The surface that this nanobody covers on its target, a PepSY domain-containing protein from Bradyrhizobium, runs from the end of a helix through a loop and onto neighboring strands. Valine, alanine and isoleucine side chains form a nonpolar patch there, with several arginines around it.

The target sequence is: MRVTAVAMLISTAASAATVAREDDRERRDAVRRAVEAGDVLPLSQILPRLRGRVAGDVTGIDVERQRGRWRYEFRVIGRDGRVREVYVDARSGEIERIEEK

The starting nanobody is: QVQLQESGGGLVQAGGSLRLSCAASGRIDSNYAMGWFRQAPGKEREFVAAVRLSGGTTYYADSVKGRFTISRDNAKNTVFLQMNSLKPEDTAVYYCAGAKWLDPDGGLSIFDYWGKGTQVTVSS

Folding the sequences together gives this model.
């Protein structure tokens, strides 16, 4: 039955989602601590700045740490419909790179 | 360094038309784009239209397609926004903006240079 399968998938998804939520929580906690320490700018400050200066729509946001640096990754759909990834250094708020997908 | 000066704002009745101008001074490379953003009170600034200075490709926000036309005069480094069929929701401060074109084969510009803005008010 579809209801039974949904319940079983929800139970299985809950276990995988619990692990994923713990990994996401750890990353979010690390970013929060970095913001509190003044090492990075909060997303609430950076996102409006980007939206107010880009000819496109921001449709996705991620944050990563690589080699000790925090980086925001924004998925932007340009006016031509093409998707770009915009990488922003979280410490300075400066755009580092734009990649077409 | 590019400096931008807007003109042509004002008060107009709904259904009317208005033409904005933006003069750019300073050095302009073919990799530049110029465009228009607008900001209504209490709202974030939003993209309206842009033109790539090399090749002249134009881009528009969905909310203005078919009503607004961006154009340019390369001889004078001037960009125009012809606004037709104006609606009260078009009421905003309109900013001229300039950018280096970061993706020469794509349609994405990120704007770094800004004019002071010109008020457009559309009465019902």
């Amino acid at each position: 039955m579809r209801v039974t399968a949904v319940a079983m998938l929800i139970s299985t998804a809950a276990s995988a989602a619990t692990v994923a939520r713990e990994d996401d929580r750890e990353r979010r906690d690390a970013v929060r601590r970095a913001v509190e320490a003044g090492d990075v700018l909060p997303l609430s400050q950076i996102l409006p700045r980007l939206r107010g200066r880009v000819a496109g729509d921001v449709t996705g946001i991620d944050v990563e740490r690589q080699r000790g640096r925090w980086r925001y990754e924004f998925r932007v759909i340009g006016r031509d419909g093409r998707v770009r990834e915009v990488y922003v250094d979280a410490r300075s708020g400066e755009i580092e790179r734009i990649e077409e997908k | 360094q590019v400096q931008l000066q807007e003109s042509g704002g004002g008060l107009v009745q709904a259904g009317g038309s208005l033409r904005l101008s933006c003069a750019a001074s300073g050095r302009i490379d073919s990799n530049y784009a110029m465009g228009w953003f607008r900001q209504a009170p209490g709202k974030e600034r939003e993209f309206v239209a842009a033109v790539r200075l090399s090749g002249g490709t134009t881009y528009y926000a969905d909310s203005v397609k078919g009503r607004f036309t961006i154009s340019r005069d390369n001889a004078k480094n001037t960009v125009f926004l012809q606004m037709n069929s104006l609606k009260p929701e078009d009421t905003a401060v309109y900013y001229c903006a300039g950018a280096k074109w970061l993706d020469p084969d794509g349609g994405l510009s990120i704007f770094d240079y800004w004019g002071k803005g010109t008020q457009v008010t559309v009465s019902s």

All structures here are predicted, and the effect of each replacement is judged from a computed score for the interface, not from measurement. Residues are numbered sequentially along each chain, without an antibody numbering scheme, and belong to the binder unless assigned to the target. Each design is built on the template, the best sequence so far.

At the start, CDR3 lays Leu108 and Ile110 on the nonpolar patch, while Ser109 and Phe111 form hydrogen bonds between the two backbones. Asp103 and Asp112 make salt bridges with target Arg84 and Arg53, respectively. Tyr59 of CDR2 and several framework residues extend the contact.

The first design changes Asp103 to Glu, Leu108 to Gly, Ile110 to Leu and Phe111 to Leu, all in CDR3, and scores far below the template. In the template, Leu108 rests against target Val54, Arg84 and Ile98. Glycine has no side chain to fill that space, a plausible cost, but the variant cannot be placed reliably on the target and any of the replacements could contribute.

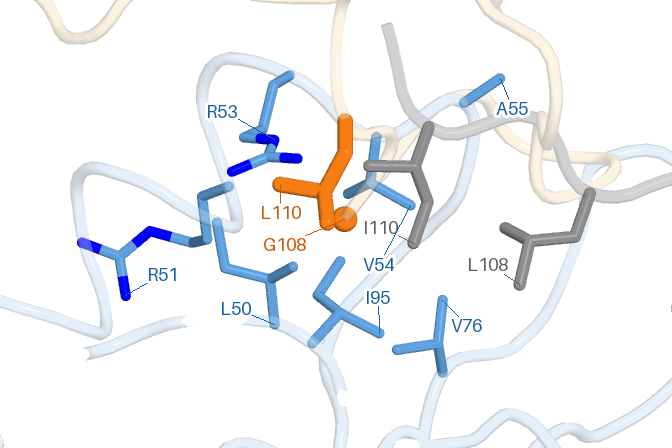
Ile110 to Leu and Leu108 to Gly are overlaid on the template pose, with old side chains gray, new ones orange, and target residues, including Arg53, Val54 and Ile95, blue. The close-ups each come from a single predicted structure, whose polar contacts are dashed; some don't hold up in repeat predictions, and the text doesn't count them.

Changing Ile110 to Leu and Phe111 to Trp is computed to be strongly unfavorable. Ile110 normally fits among target Arg53, Ile95 and Ile98, and Phe111 lies against that same arginine. Both replacements stay hydrophobic, so branching or size may matter here, although no dependable pose shows how.

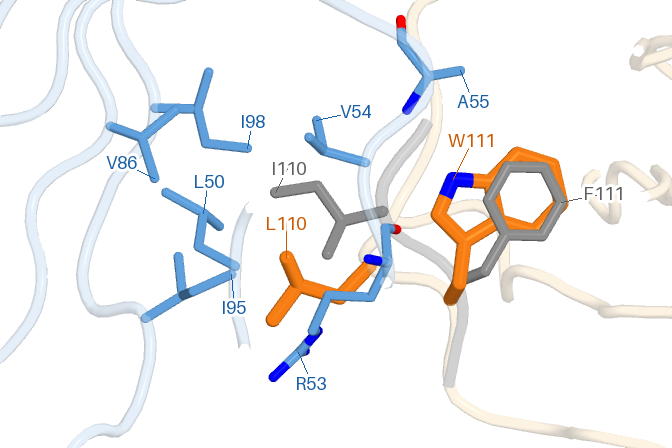
Ile110 to Leu and Phe111 to Trp are laid onto the template pose near target Arg53, Ile95 and Ile98.

With Pro104 to Asp and Gly106 to Ala in CDR3, the design scores below the template. Pro104 has no steady partner, and Gly106 only grazes target Asp80 and Arg84. Replacing proline or glycine alters the shapes a backbone can adopt, but the new pose is uncertain and the contacts do not explain the decline.

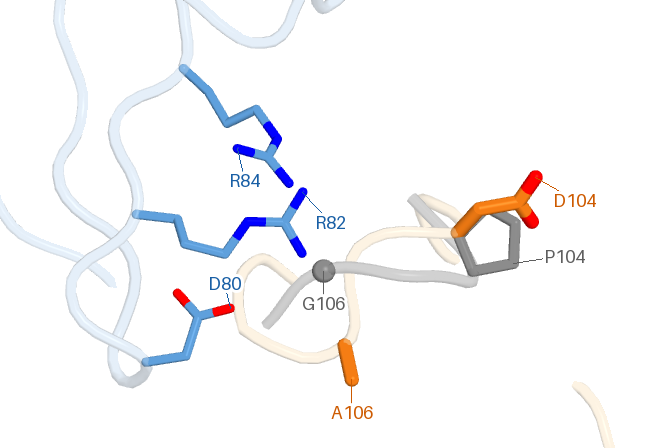
Gly106 to Ala and Pro104 to Asp appear with target Asp80, Arg82 and Arg84.

Gly55 to Ser in CDR2, paired with Ser109 to Lys in CDR3, is far inferior by the score. Gly55 makes no lasting contact, whereas Ser109 bonds to the backbone of target Ala55. An added positive charge might suit this arginine-rich surface poorly, though the variant's contacts are unresolved.

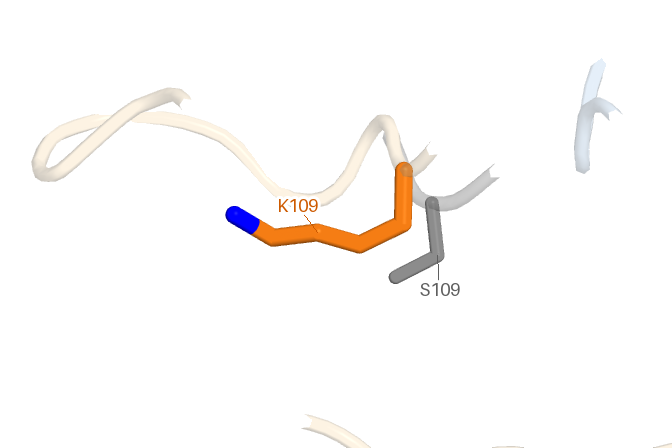
Ser109 to Lys is shown with no target residue near enough to draw.

The next design carries Gly107 to Ala, Leu108 to Ser, Ser109 to Ala and Phe111 to Pro, and it scores far below the template. No trustworthy pose emerges, but chemistry suggests possible costs. Serine gives up the nonpolar bulk of Leu108, and proline lacks the amide hydrogen that position 111 may need to pair with the backbone of target Arg53.

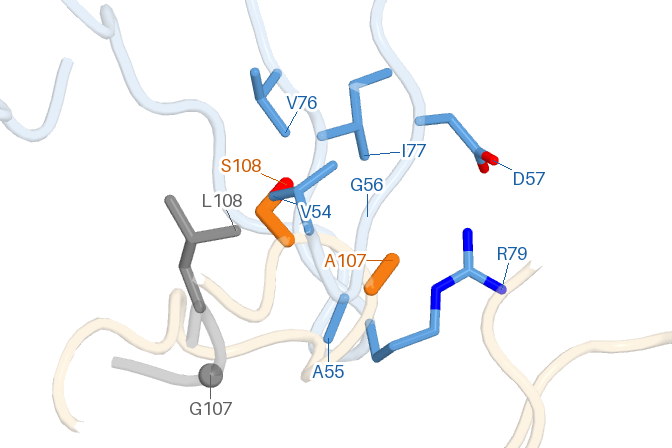
Leu108 to Ser and Gly107 to Ala are overlaid on the template pose beside target Val54, Ala55 and Val76.

Replacing four CDR3 residues, Leu102 to Asp, Gly106 to Asp, Gly107 to Phe and Ser109 to Phe, is computed to be highly unfavorable. The backbone of Gly107 forms a hydrogen bond with target Asp80 in the template. A bulky ring could obstruct so close an approach, though the variant's placement is too uncertain to confirm it.

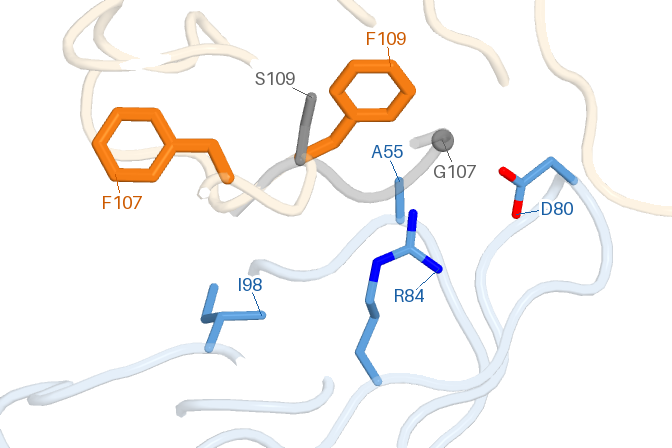
Gly107 to Phe and Ser109 to Phe are laid onto the template pose near target Ala55, Asp80 and Arg84.

Combining Gly106 to Ala with Ser109 to Leu gives a design that scores above the template. Where glycine only brushed the target, the backbone of Ala106 forms a hydrogen bond with target Arg84. Leu109 keeps the backbone bond to target Ala55 and now also packs against that small nonpolar residue. These gains appear to outweigh the loss of the salt bridge between Asp103 and target Arg84, although neither replacement is tested alone. Ala106 also appeared in a lower-scoring design, so a replacement must be read together with its companions. This design becomes the template, carrying both changes forward.

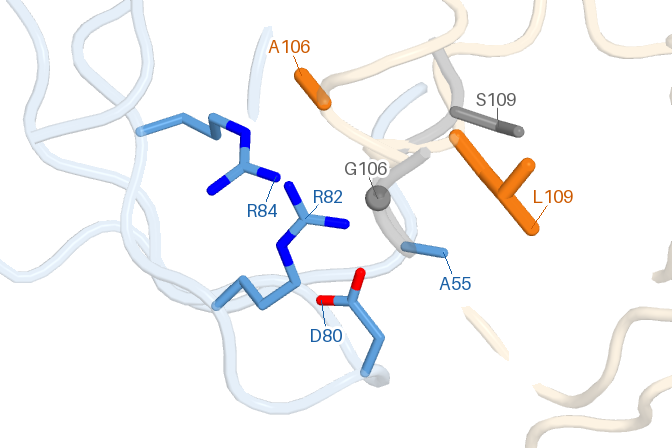
Ser109 to Leu and Gly106 to Ala appear with target Ala55, Asp80, Arg82 and Arg84.

On the new template, Gly107 to Asp with Leu108 to Ile is far inferior by the score. Gly107 now lightly touches target Asp80 and Arg84, and Leu108 sits against target Val54, Val76 and Arg84. The variant has no reliable pose, but aspartate might repel target Asp80, and isoleucine, which branches nearer the backbone, might fit the patch less well.

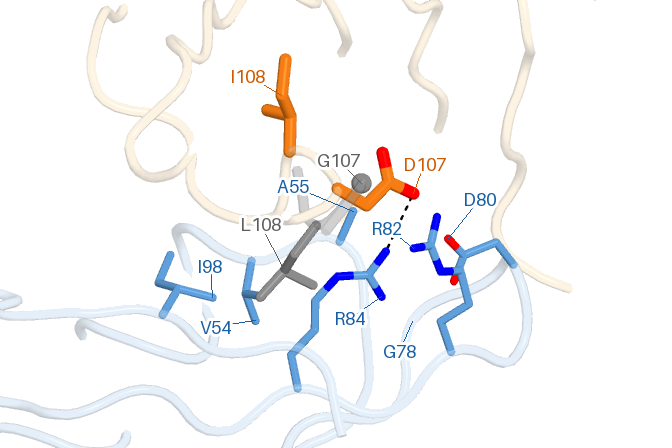
Leu108 to Ile and Gly107 to Asp are shown near target Val54, Asp80 and Arg84.

A design with Asn31 to Ile in CDR1, plus Ala106 to Gly, Leu109 to Phe and Ile110 to Leu, scores far below the template. Asn31 has no steady contact, while the other positions engage target Arg84, Ala55 and the patch around target Ile95. Removing both recently adopted residues while reshaping position 110 may account for the drop; the new contacts cannot be assigned.

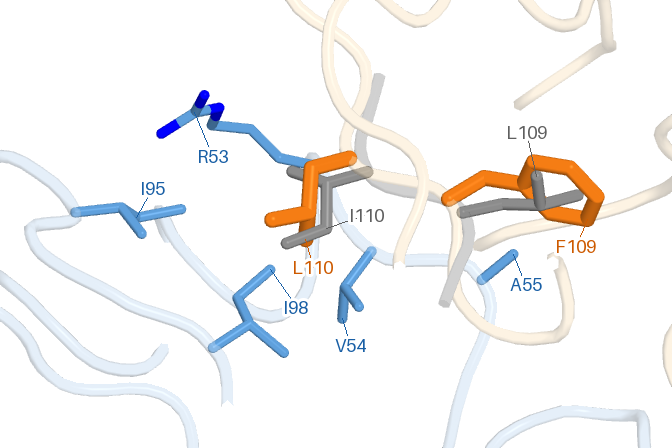
Ile110 to Leu and Leu109 to Phe appear beside target Arg53, Ala55, Ile95 and Ile98.

Together, Leu102 to Asp, Ala106 to Asp, Gly107 to Glu and Leu109 to Phe are computed to be strongly unfavorable. Here the new contacts can be read. Asp102 stays unengaged, Asp106 trades a backbone hydrogen bond for a salt bridge with target Arg84, Phe109 preserves the contacts with target Ala55, and Ile110 gains contact with target Val54. However, Glu107 presses a negative charge against target Asp80, and Tyr60 loses a backbone hydrogen bond to target Arg79. The repulsion and the lost bond plausibly cost more than the new contacts provide.

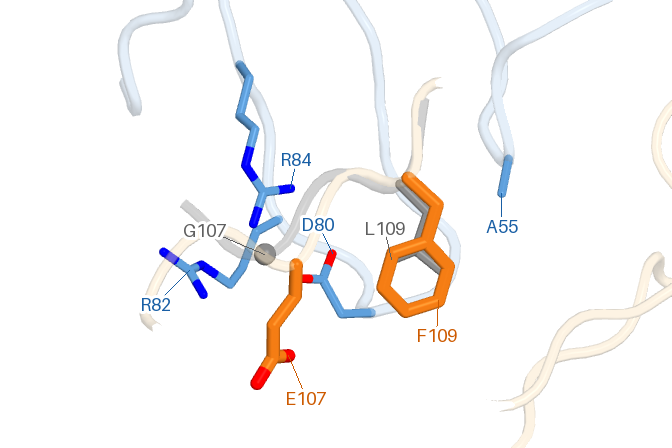
Leu109 to Phe and Gly107 to Glu are drawn with target Ala55, Asp80, Arg82 and Arg84.

Changing Tyr59 to Leu, Gly107 to Asn, Leu108 to Tyr and Leu109 to Glu leaves the design far inferior by the score. In the template, the Tyr59 ring lies against target Arg79 and Asp80, and both leucines meet nonpolar side chains. Losing that ring and putting polar groups in place of the leucines could spoil the packing, though no clear pose is obtained.

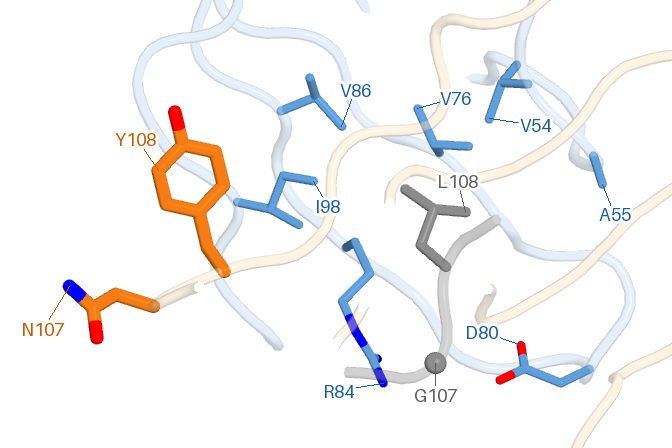
Leu108 to Tyr and Gly107 to Asn are overlaid on the template pose near target Val54, Val76, Asp80 and Arg84.

Ala106 to Leu with Leu109 to Glu scores far below the template. A larger residue at 106 may disturb the backbone bond to target Arg84, and glutamate is a poor chemical match for the methyl group of target Ala55. Both ideas rest on the template, since the variant's pose is doubtful.

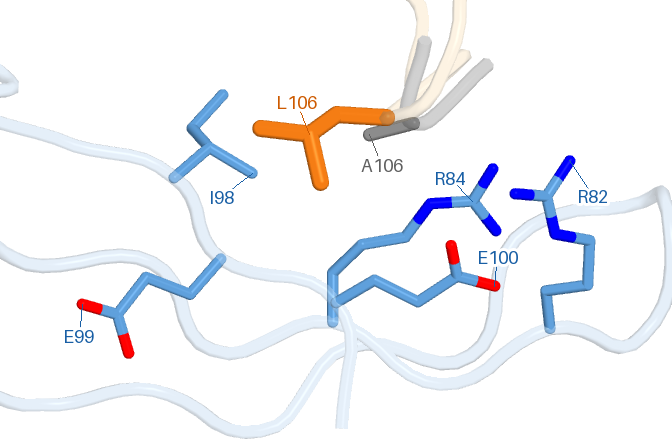
Ala106 to Leu is shown with target Arg82, Arg84 and Ile98.

The pair Leu102 to Ile and Phe111 to Arg is computed to be very unfavorable. Leu102 has no regular partner, but Phe111 both lies against target Arg53 and bonds to it through the backbone. Arginine would bring like charges together there, a reasonable suspect even without a settled pose.

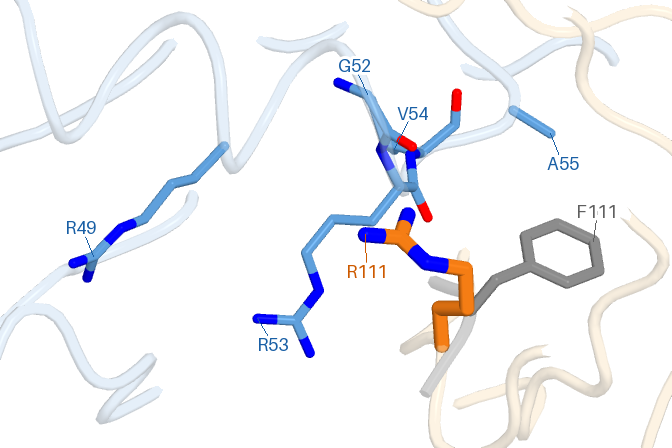
Phe111 to Arg is laid onto the template pose beside target Gly52, Arg53 and Val54.

With Asp105 to Glu, Leu108 to Tyr, Leu109 to Thr and Ile110 to Leu, the design is far inferior by the score. Asp105 only skims target Arg82, whereas positions 108 to 110 cover much of the nonpolar patch. Altering that whole stretch seems the likelier cause, but the resulting contacts are unknown.

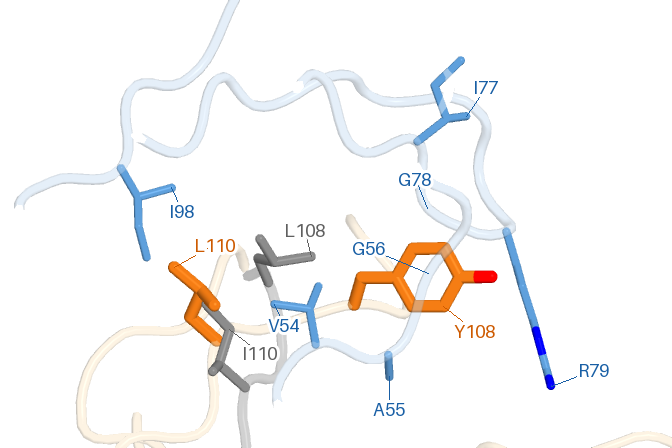
Leu108 to Tyr and Ile110 to Leu appear near target Val54, Ala55, Arg79 and Ile98.

Another design takes Tyr59 to Lys, Asp105 to Asn, Leu108 to Ile and Ile110 to Leu, and scores far below the template. Its placement is unreliable. Lysine would put a positive charge where the tyrosine ring meets target Arg79, and swapping leucine and isoleucine changes the shape offered to the patch even though the hydrophobic bulk is the same.

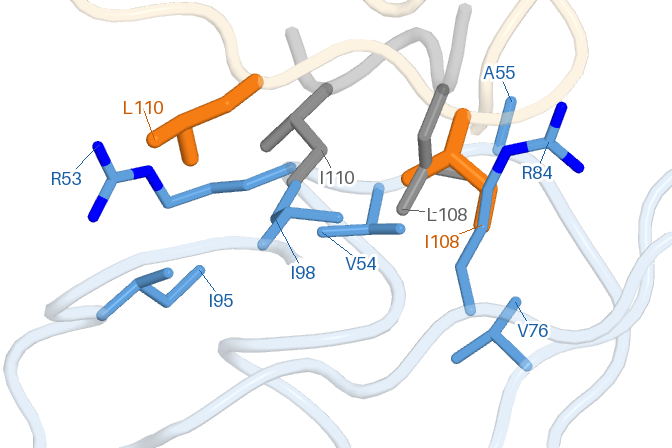
Leu108 to Ile and Ile110 to Leu are drawn with target Arg53, Val54, Val76 and Ile95.

Leu102 to Lys together with Ile110 to Glu is computed to be strongly unfavorable. Of the original pair, only Ile110 steadily touches the target. Burying a carboxylate against target Ile95 and Ile98 would mean stripping away its water, a cost that target Arg53 might not repay. There is no firm pose to check this against.

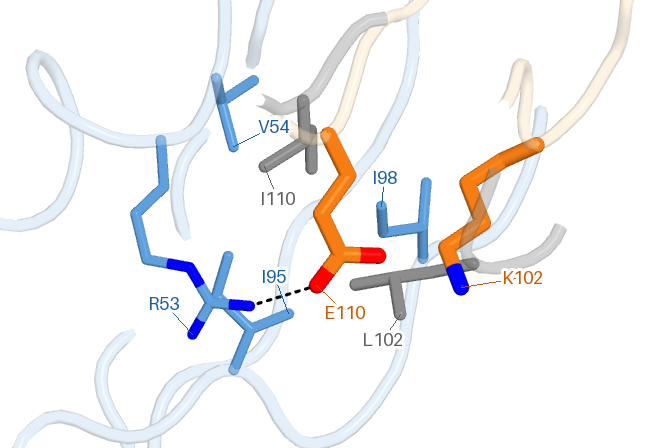
Ile110 to Glu and Leu102 to Lys are shown with target Arg53, Val54, Ile95 and Ile98.

The combination of Leu102 to Asp, Ala106 to Asp, Leu109 to Phe and Asp112 to Phe is far inferior by the score. Phenylalanine cannot maintain the salt bridge from position 112 to target Arg53. That loss may contribute, but the pose is unresolved, and the other three replacements have already appeared together in a design that scored poorly.

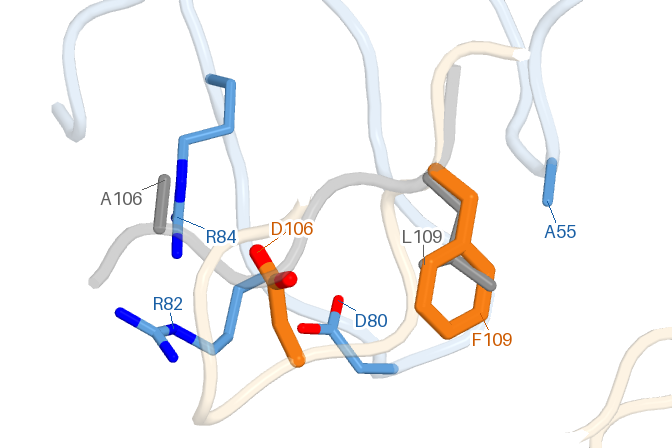
Ala106 to Asp and Leu109 to Phe are overlaid on the template pose near target Ala55, Asp80 and Arg84.

Introducing Leu102 to Phe, Asp105 to Glu, Leu108 to Ile and Phe111 to Trp yields a design that scores far below the template. The replacements at 108 and 111 look conservative, yet they reshape the side chains that meet target Val54 and Arg53, respectively. A close fit may again be at stake, although the variant cannot be positioned with confidence.

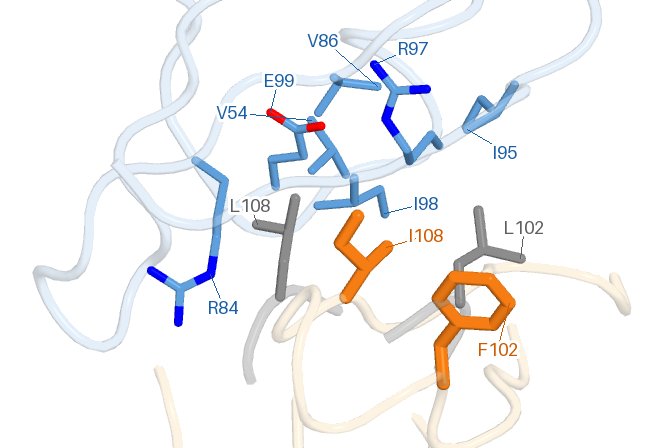
Leu108 to Ile and Leu102 to Phe are laid onto the template pose near target Val54, Arg84 and Ile98.

A design with Asp29 to Ser in CDR1, Gly55 to Ser in CDR2, and Leu102 to Glu and Pro104 to Asp in CDR3 scores above the template. None of these positions contacts the target steadily, before or after. Leu109 even loses its packing against target Ala55, as does Ile110 against target Ile98, so the contacts do not explain the gain. A more acidic CDR3 might complement the target's arginines at a distance, or the loop's preferred shape might shift. Acidity alone is no guarantee, since the designs with Asp102 and the earlier one with Asp104 all fell below their templates. The four replacements are kept as a group.

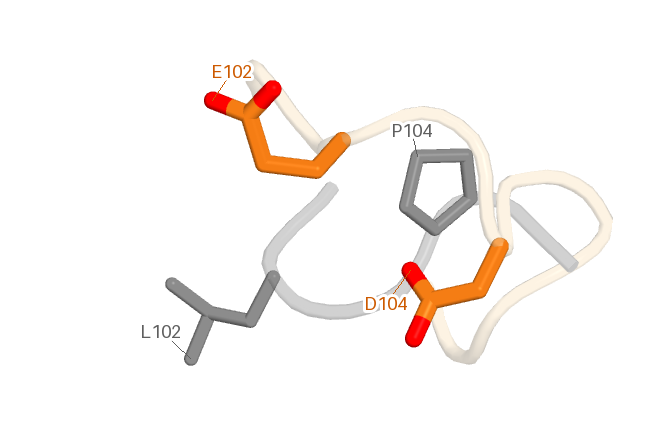
Leu102 to Glu and Pro104 to Asp are shown with the old binder laid onto the new pose and no target residue near enough to draw.

This last design is the best overall. It combines Ser29, Ser55, Glu102, Asp104, Ala106 and Leu109, and it scores far above the starting nanobody, with an interface predicted at moderate confidence.

Its sequence is: QVQLQESGGGLVQAGGSLRLSCAASGRISSNYAMGWFRQAPGKEREFVAAVRLSSGTTYYADSVKGRFTISRDNAKNTVFLQMNSLKPEDTAVYYCAGAKWEDDDAGLLIFDYWGKGTQVTVSS

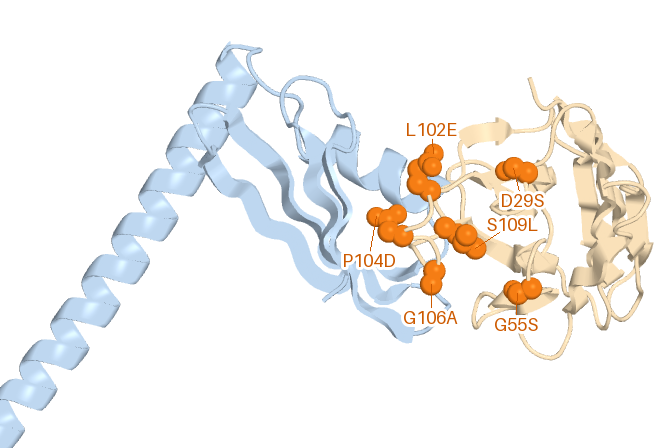
The whole final complex shows the target in pale blue and the binder in pale orange, with side chains that differ from the start as orange spheres.

Against this target, the predictions favor a CDR3 that covers the nonpolar patch and pairs with the adjacent backbone. Leu108 meets target Val54, Val76 and Arg84, Ile110 meets target Arg53 and Ile95, and Leu109 and Phe111 bond to the backbones of target Ala55 and Arg53. A small alanine at 106, bonded through its backbone to target Arg84, is favored in combination with leucine at 109.

Around that core, the best design meets arginines with aromatic rings and acids: Phe37, Phe111, Trp114 and Asp112 at target Arg53, Phe47, Tyr59 and Asp62 at target Arg79, and Glu44 at target Arg51. The framework contacts were never varied, nor was the binder's Arg52, which sits near the like charge of target Arg84.

The predictions favor keeping glycine at 107, leucine at 108, isoleucine at 110 and phenylalanine at 111. Every design that altered any of them scored far lower, even with similar side chains, although always alongside other replacements. They also suggest avoiding charged side chains on the nonpolar patch, an acid beside target Asp80, and added positive charge beside target Arg53 or Arg79.